Student: The target is histidinol-phosphate aminotransferase from Flavobacterium psychrophilum: MNNFNINNLVRENIKNMQAYASARDEFKDFTHNMVYLDANENPFSNGINRYPDPQQKKLKGFLAQQNKINENQMLLGNGSDEVLDLVFRAFCEPNVDNVITLPPTYGMYGVLANINAIENKEVLLSANFQPNINEILKNINENTKIIFLCSPNNPTGNSFDDQAVLTLLKNFNGLVVIDEAYIDFSKNGSWLHVISDYPNLLITQTLSKAYAMAGLRIGILYASAAIISILNKIKPPYNINNLSQESALKKLEQSTLNFHVKKIINERKKMVQSLISIPFIEKIYPSDANFILIKVEDANKRYNQLIEKGIVIRNRSNQPLCENCLRITIGTKEENEKLITVLKAL

The starting binder is: MEKFKIEKVKIEKVKQEGDKARYVAEVNGFYVPFTVKNPESVGDEFNFLIADSGPPLKPLNDEELEKLKNDKEARKEIEKILGVKFKED

Modelled complex:
Amino acid sequence: MNNFNINNLVRENIKNMQAYASARDEFKDFTHNMVYLDANENPFSNGINRYPDPQQKKLKGFLAQQNKINENQMLLGNGSDEVLDLVFRAFCEPNVDNVITLPPTYGMYGVLANINAIENKEVLLSANFQPNINEILKNINENTKIIFLCSPNNPTGNSFDDQAVLTLLKNFNGLVVIDEAYIDFSKNGSWLHVISDYPNLLITQTLSKAYAMAGLRIGILYASAAIISILNKIKPPYNINNLSQESALKKLEQSTLNFHVKKIINERKKMVQSLISIPFIEKIYPSDANFILIKVEDANKRYNQLIEKGIVIRNRSNQPLCENCLRITIGTKEENEKLITVLKAL
Amino acid sequence: MEKFKIEKVKIEKVKQEGDKARYVAEVNGFYVPFTVKNPESVGDEFNFLIADSGPPLKPLNDEELEKLKNDKEARKEIEKILGVKFKED
């Protein structure tokens, strides 16, 4: 943690930018009538003629209170991929800087690196899908800006060991991004509770998985206020439409999260037990997510057979350490039973 | 590079179908099911190729076990397929 200084990580052109501000960014929440002639909006009401709240104050307020964190430590994106892209754009100089990813992992880290012209240094996970700390540290140089940790990891399902993550947080003077898209399905606690202890820690979460709001396109970044302030200089002001903000807030207030998460975890356990009797399955990987990874004798064959029977799963066999692997989302009881019935007949 | 070794692992019988039986090993949350033809001598343990980091990689029948103990080219082939290094001794 020594010598961490966010100003040494921000791209020079962004360091000196002034944040874009609209007239509405400058005034507080008002309860009396205001006449809005500041944004060239069409005045004829249809429910959607006005620009949305650029800072999602109501939605952030709810999430901040729920997670016991300050609103100035949060940024909402149009999905978590926008959040991740903003981090590249603010902190990684094209054609100069690099990031570290840990294959097999979420493919968008590499895609976003390529889009931003950033070298992606790939350091393979171990055979038990844990970070190889010694190899990660060997690959860090003066141009390394970000290490991405997907935990629970996609596509492998496992969480990374706490000591491995702590070692990186303490020994890397760049940004550590922990992608917690699947954290609600895990028995392990979120890293969010130590966000104030590690100024280089960024956490992404999403409303897409456990919260069942994938169609609303809402991702969440948690980080220090200094990091969030930098990202707010470049975030598009109206990136999240008001229908998504309103829908998300309503659904969060109605909370069925714990009930549905428990059902999915129970179905995950049942799926594992059903799969062990299937002759062509060779390995079932442990999971802290809403999916499982399995190894079969011929992934392309079994993938195609399932498609022919009307079942779509994810073929991961082209990923490192995932030869002949298929990733299966945990569905409803009925969906899971249909999959098992088909697998037993193959 | 990840290293691996040969060890015996506890197994459970899942079902019997004629001259075949289905078994499973469970190690650190990994489930490795497999089928044995003519399982008369199979007890409650089975030889596995196991990574030093812990996961079972594959079960080894008697022929495979003998090859891996005695044939360096067979070891190299497995190392290539699995992306690991065989642990000496």

All structures and outcomes here are computed predictions, so real binding may differ.

What is the net effect of the binder mutations V24A and F30Y? Both sit in strands, V24 against the target's I276 and F30 against its N128, Y285 and P286.

Tutor: A net loss in predicted binding, so the starting binder remains the working design. A24 still touches I276, while Y30 trades N128 for K283. Alanine may cover I276 less well, but either mutation could be responsible.

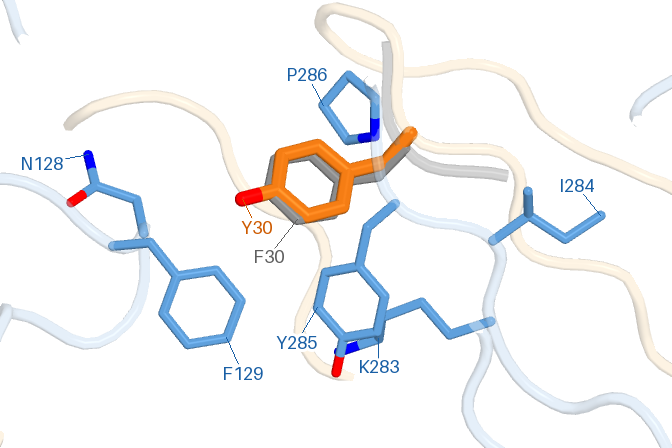
F30Y near target N128, K283, Y285 and P286, with the old side chain gray, the new one orange and target residues blue. Each close-up shows one of several predicted models, with close polar atoms joined by dashes; the discussion ignores those that don't recur across predictions.

Student: Might P56W be expected to bind more poorly? This loop proline hydrogen-bonds through its backbone to the target's K283.

Tutor: Yes, much poorer binding is expected, and the variant cannot be placed reliably on the target. Proline's ring may hold the loop in shape for that bond, or tryptophan may be too bulky.

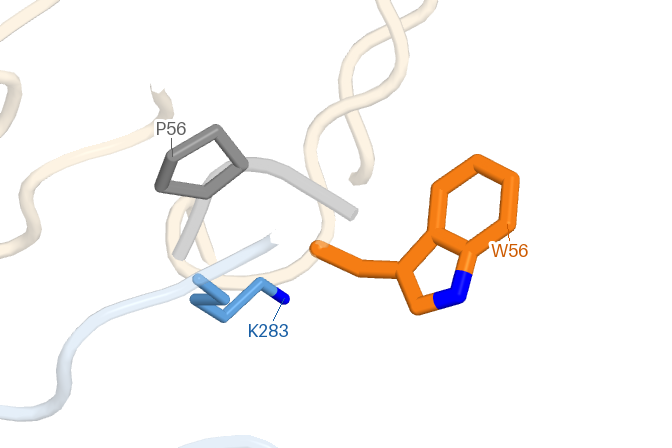
P56W beside target K283.

Student: Give the expected outcome of R22L with G29F. Strand residue R22 hydrogen-bonds to the target backbone at I276, I278, P279 and I281, and rests on P279. G29, in a loop, grazes target I284, Y285 and P286.

Tutor: Predicted binding is severely impaired, with no dependable docking. Leucine cannot replace arginine's hydrogen bonds to backbone carbonyls, though phenylalanine at 29 could also be to blame.

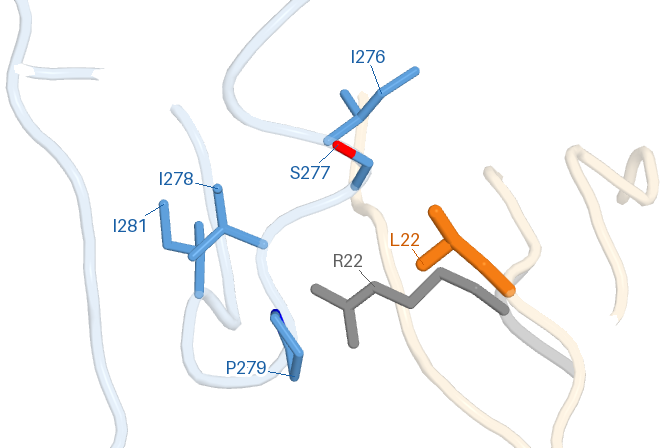
R22L overlaid on the working design's pose, near target I276, I278, P279 and I281.

Student: Would V14P hurt? That strand valine lies against the target's I276 and S277.

Tutor: Yes, it's predicted to hurt badly, leaving the binder's position uncertain. Proline lacks a backbone NH and probably disrupts the strand.

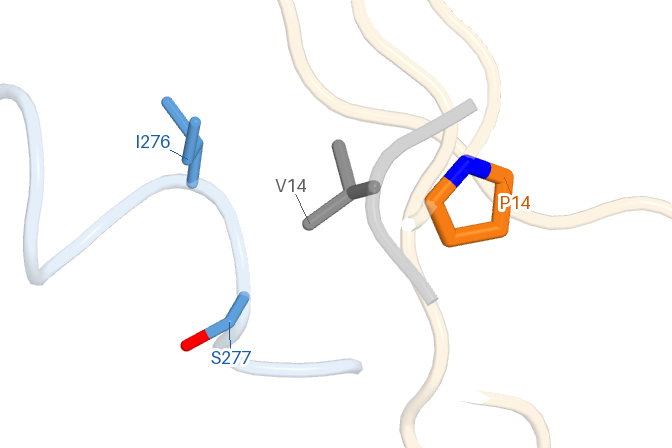
V14P overlaid on the working design's pose, near target I276 and S277.

Student: What is the net effect of F30V, replacing the ring that touches target N128, Y285 and P286?

Tutor: A predicted gain, and this becomes the working design. V30 contacts target K283 and Y285, while binder V14 loses S277. Valine favors strands and may fit here more easily than a ring.

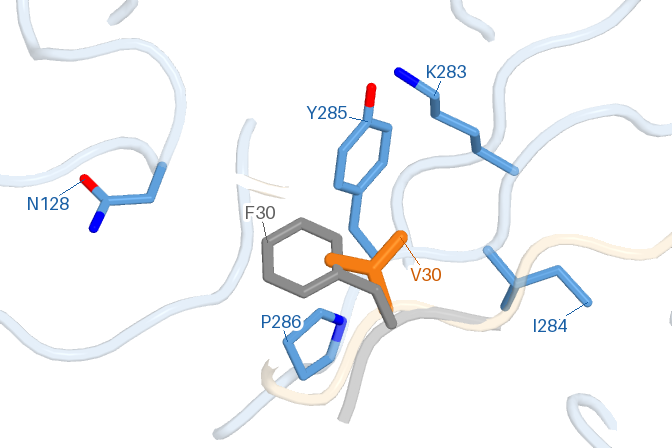
F30V among target N128, K283, Y285 and P286.

Student: Is V30E with N47S predicted to bind more poorly? V30 touches target K283 and Y285, while strand residue N47 has no consistent target contact.

Tutor: Yes, far poorer binding is expected, and no convincing complex emerges. Despite the nearby lysine, partly burying a charge against Y285 may be costly. The effect of N47S cannot be separated out.

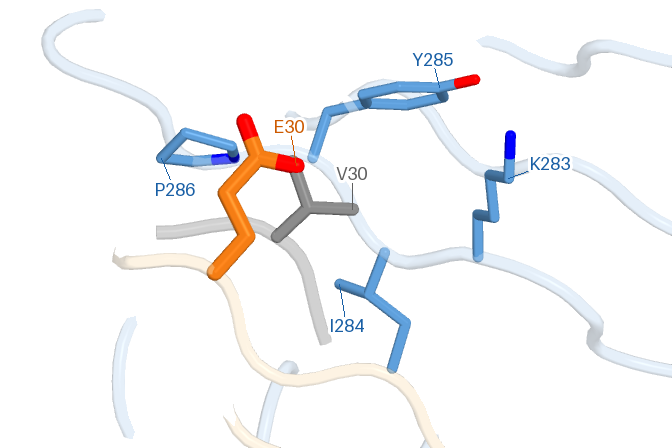
V30E overlaid on the working design's pose, near target K283 and Y285.

Student: Give the expected outcome of P55M, at a loop proline resting on the target's N128.

Tutor: Binding is predicted to improve, so we carry it forward. M55 reaches target A127, N128, F129 and Y285. Binder E2 also gains a hydrogen bond to A127's backbone, and binder S53 settles against N128. The long, flexible side chain seems to bridge two target loops by reaching their aromatic rings.

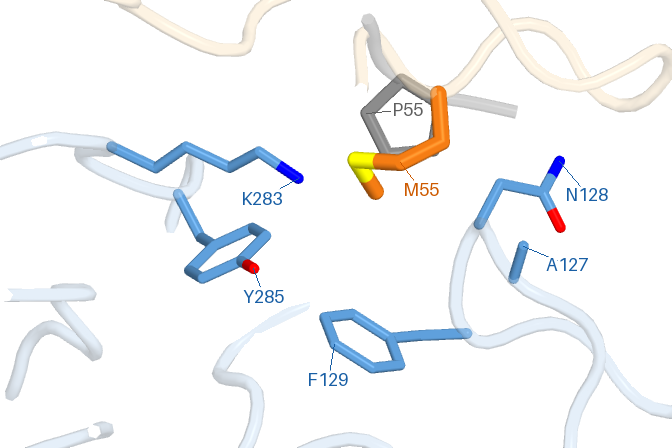
P55M with target A127, N128, F129 and Y285.

Student: Would E2L with G29M hurt? Loop residue E2 makes that hydrogen bond to target A127, and G29 only brushes target I284 and P286.

Tutor: Yes, it's predicted to hurt greatly, and the binder finds no reliable placement. Leucine's side chain cannot hydrogen-bond, and methionine may strain a loop suited to glycine. Either could explain it.

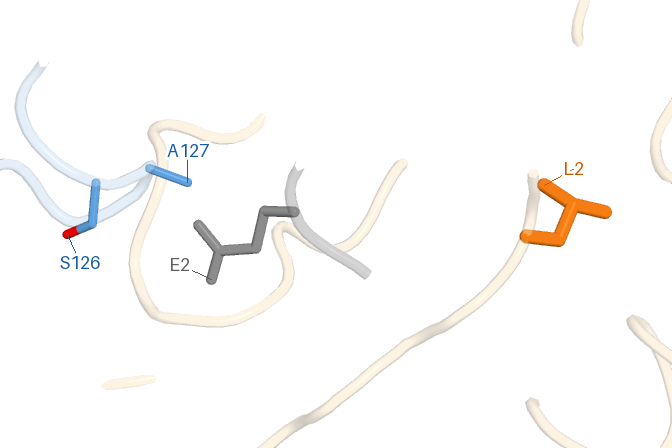
E2L overlaid on the working design's pose, near target S126 and A127.

Student: What is the net effect of E2D with P56H? The old residues hydrogen-bond to target A127 and K283, respectively.

Tutor: A large predicted loss. D2 has no lasting target contact, and H56 only skims K283. Aspartate may be too short, and the loop may again miss its proline, but their shares are unknown.

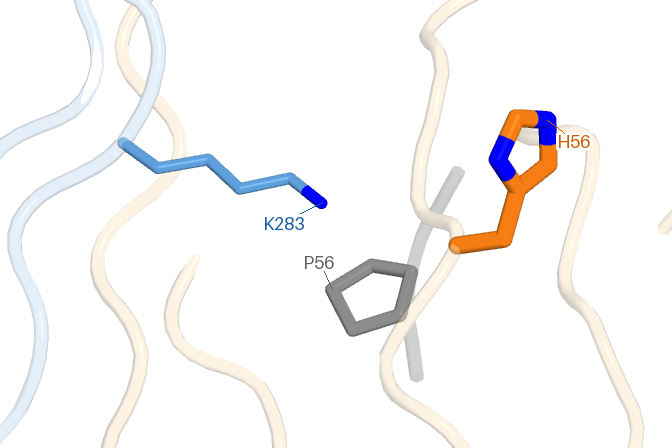
P56H near target K283, with the old binder overlaid on the new pose.

Student: Might V30M with S53Y be expected to bind more poorly? V30 touches target K283, Y285 and P286 here. Loop residue S53 rests on target N128 and hydrogen-bonds to it through the binder backbone.

Tutor: Yes, much poorer binding is expected. M30 keeps K283 and Y285. Y53 touches A127 and N128 but lacks the hydrogen bond, and binder M55 loses F129 and Y285. One or both larger side chains may push M55 out of place.

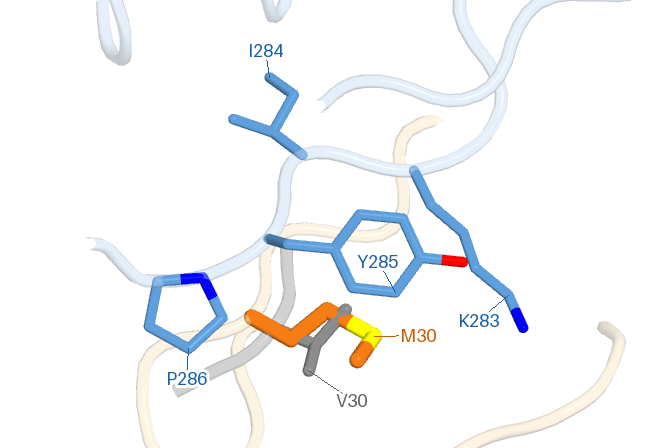
V30M beside target K283, Y285 and P286.

Student: Give the expected outcome of P33G. This strand proline sits against target I276 and I281.

Tutor: Modelled binding is greatly impaired, with no trustworthy arrangement on the target. Glycine removes a ring that covers two isoleucines, and probably loosens the backbone too.

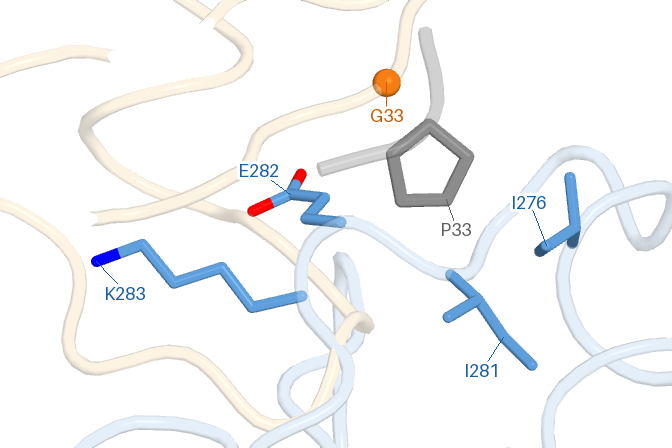
P33G overlaid on the working design's pose, near target I276 and I281.

Student: Would S53G hurt, given serine's packing and backbone hydrogen bond with target N128?

Tutor: No, little effect is predicted, and the working design keeps serine. G53 retains the bond, binder M55 adds its own backbone bond to N128, and binder E2 packs against A127. The backbone apparently matters more here than the serine side chain.

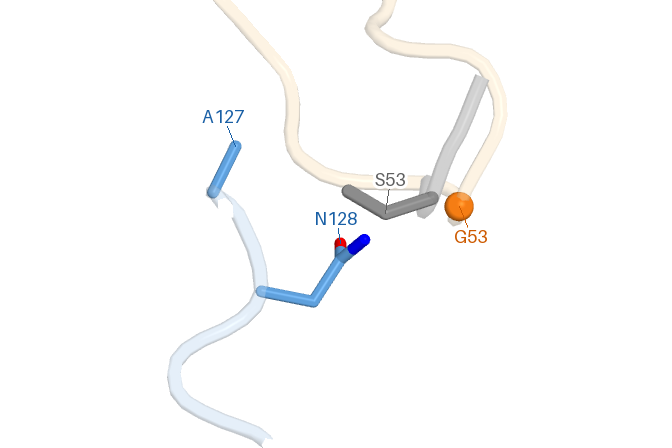
S53G beside target A127 and N128.

Student: What is the net effect of G29W, at the glycine that lightly touches target I284 and P286?

Tutor: A large loss in predicted binding, even though W29 packs against P286. The contacts don't explain it. All three variants with a large residue here fare badly, suggesting that the loop needs glycine's small size or backbone freedom.

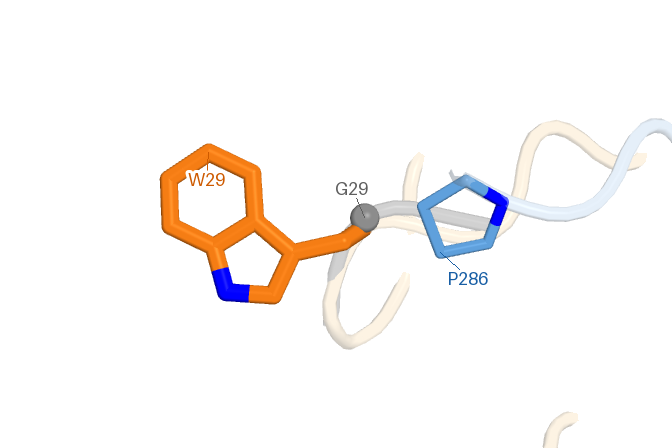
G29W beside target P286.

Student: Is V32M with F86S predicted to bind more poorly? Strand residue V32 only grazes target E282 and K283, and loop residue F86 makes no regular target contact.

Tutor: No, it is expected to bind better, and both mutations join the working design. M32 packs against K283, and binder P33 gains E282, although binder E2 loses its hydrogen bond and V30 loses Y285. S86 still has no steady contact. Methionine may lie well along lysine's hydrocarbon stem, but neither mutation can be credited alone.

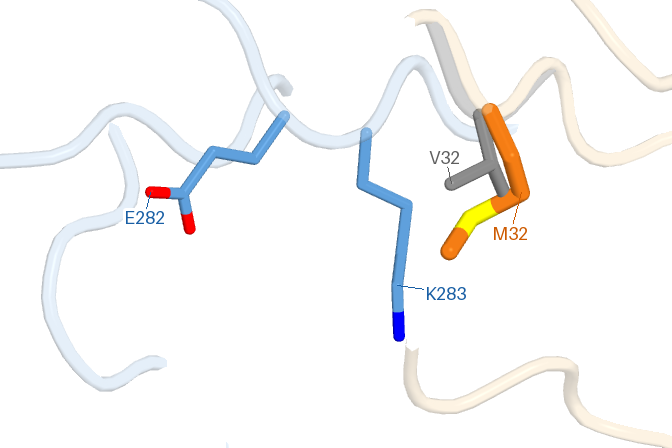
V32M beside target E282 and K283.

Student: Give the expected outcome of M55V, where methionine spans target A127, N128, F129 and Y285.

Tutor: Binding is predicted to be impaired. V55 keeps only A127 and N128, and binder S53 loses its hold on N128, though V30 regains Y285. Like proline, valine seems too short to reach the aromatic rings.

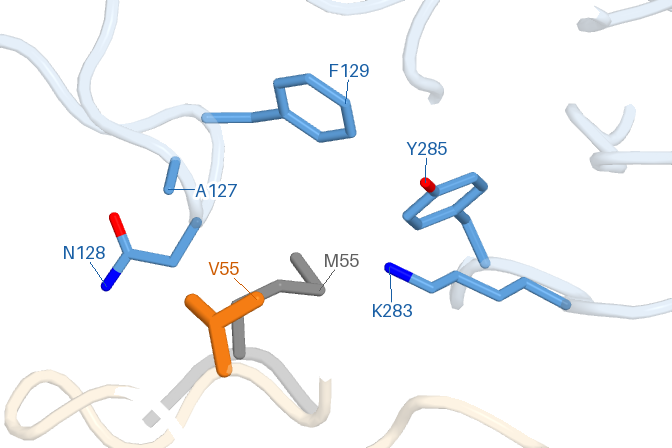
M55V with target A127, N128, F129 and Y285.

Student: Would V24I with P33G hurt? V24 touches target I276, and P33 now touches I276, I281 and E282.

Tutor: Yes, it's predicted to hurt. I24 keeps I276, but binder V14 loses it. G33 gives up proline's packing and forms a backbone-to-backbone hydrogen bond with E282. That bond apparently doesn't repay the lost hydrophobic cover, though V24I may also contribute.

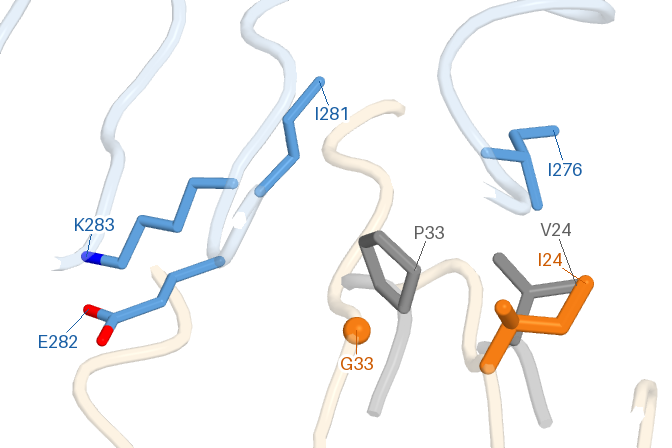
P33G and V24I near target I276, I281, E282 and K283.

Student: Which design is best overall?

Tutor: The one carrying F30V, P55M, V32M and F86S. It is predicted to bind far better than the start, with a confidently modelled interface: MEKFKIEKVKIEKVKQEGDKARYVAEVNGVYMPFTVKNPESVGDEFNFLIADSGMPLKPLNDEELEKLKNDKEARKEIEKILGVKSKED

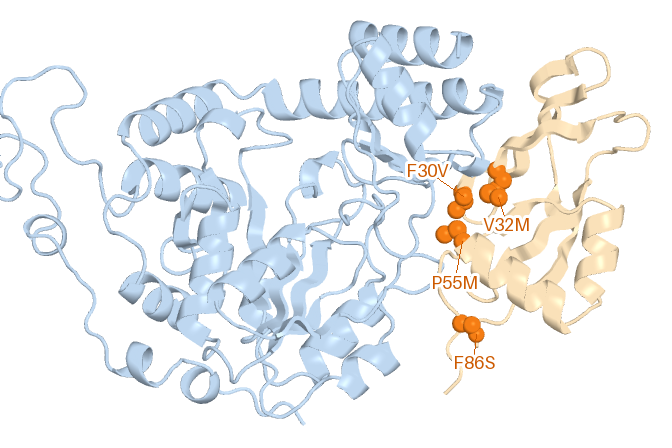
The final complex, with the target pale blue, the binder pale orange and side chains that differ from the start as orange spheres.

Student: What does this target want from a binder?

Tutor: The predictions favor hydrophobic cover over the target's helix residue I276, supplied by binder V14, V24, Y31 and P33. Y31 also touches target V272 and pairs backbones with I284, though it is never varied. Arginine at binder position 22 suits the target backbone from I276 to I281.

Around target K283, they favor a compact valine at binder position 30, proline at 56 and methionine at 32, the last seen only together with F86S. Position 55 favors a long hydrophobic side chain that reaches target F129 and Y285. Beside target N128, either serine or glycine serves at 53.

They disfavor bulk at binder position 29, proline at 14, and replacing the prolines at 33 or 56. With less certainty, because the evidence comes from paired mutations, they also argue against replacing E2, R22 or V24, putting a charge or a long side chain at 30, and adding bulk at 53.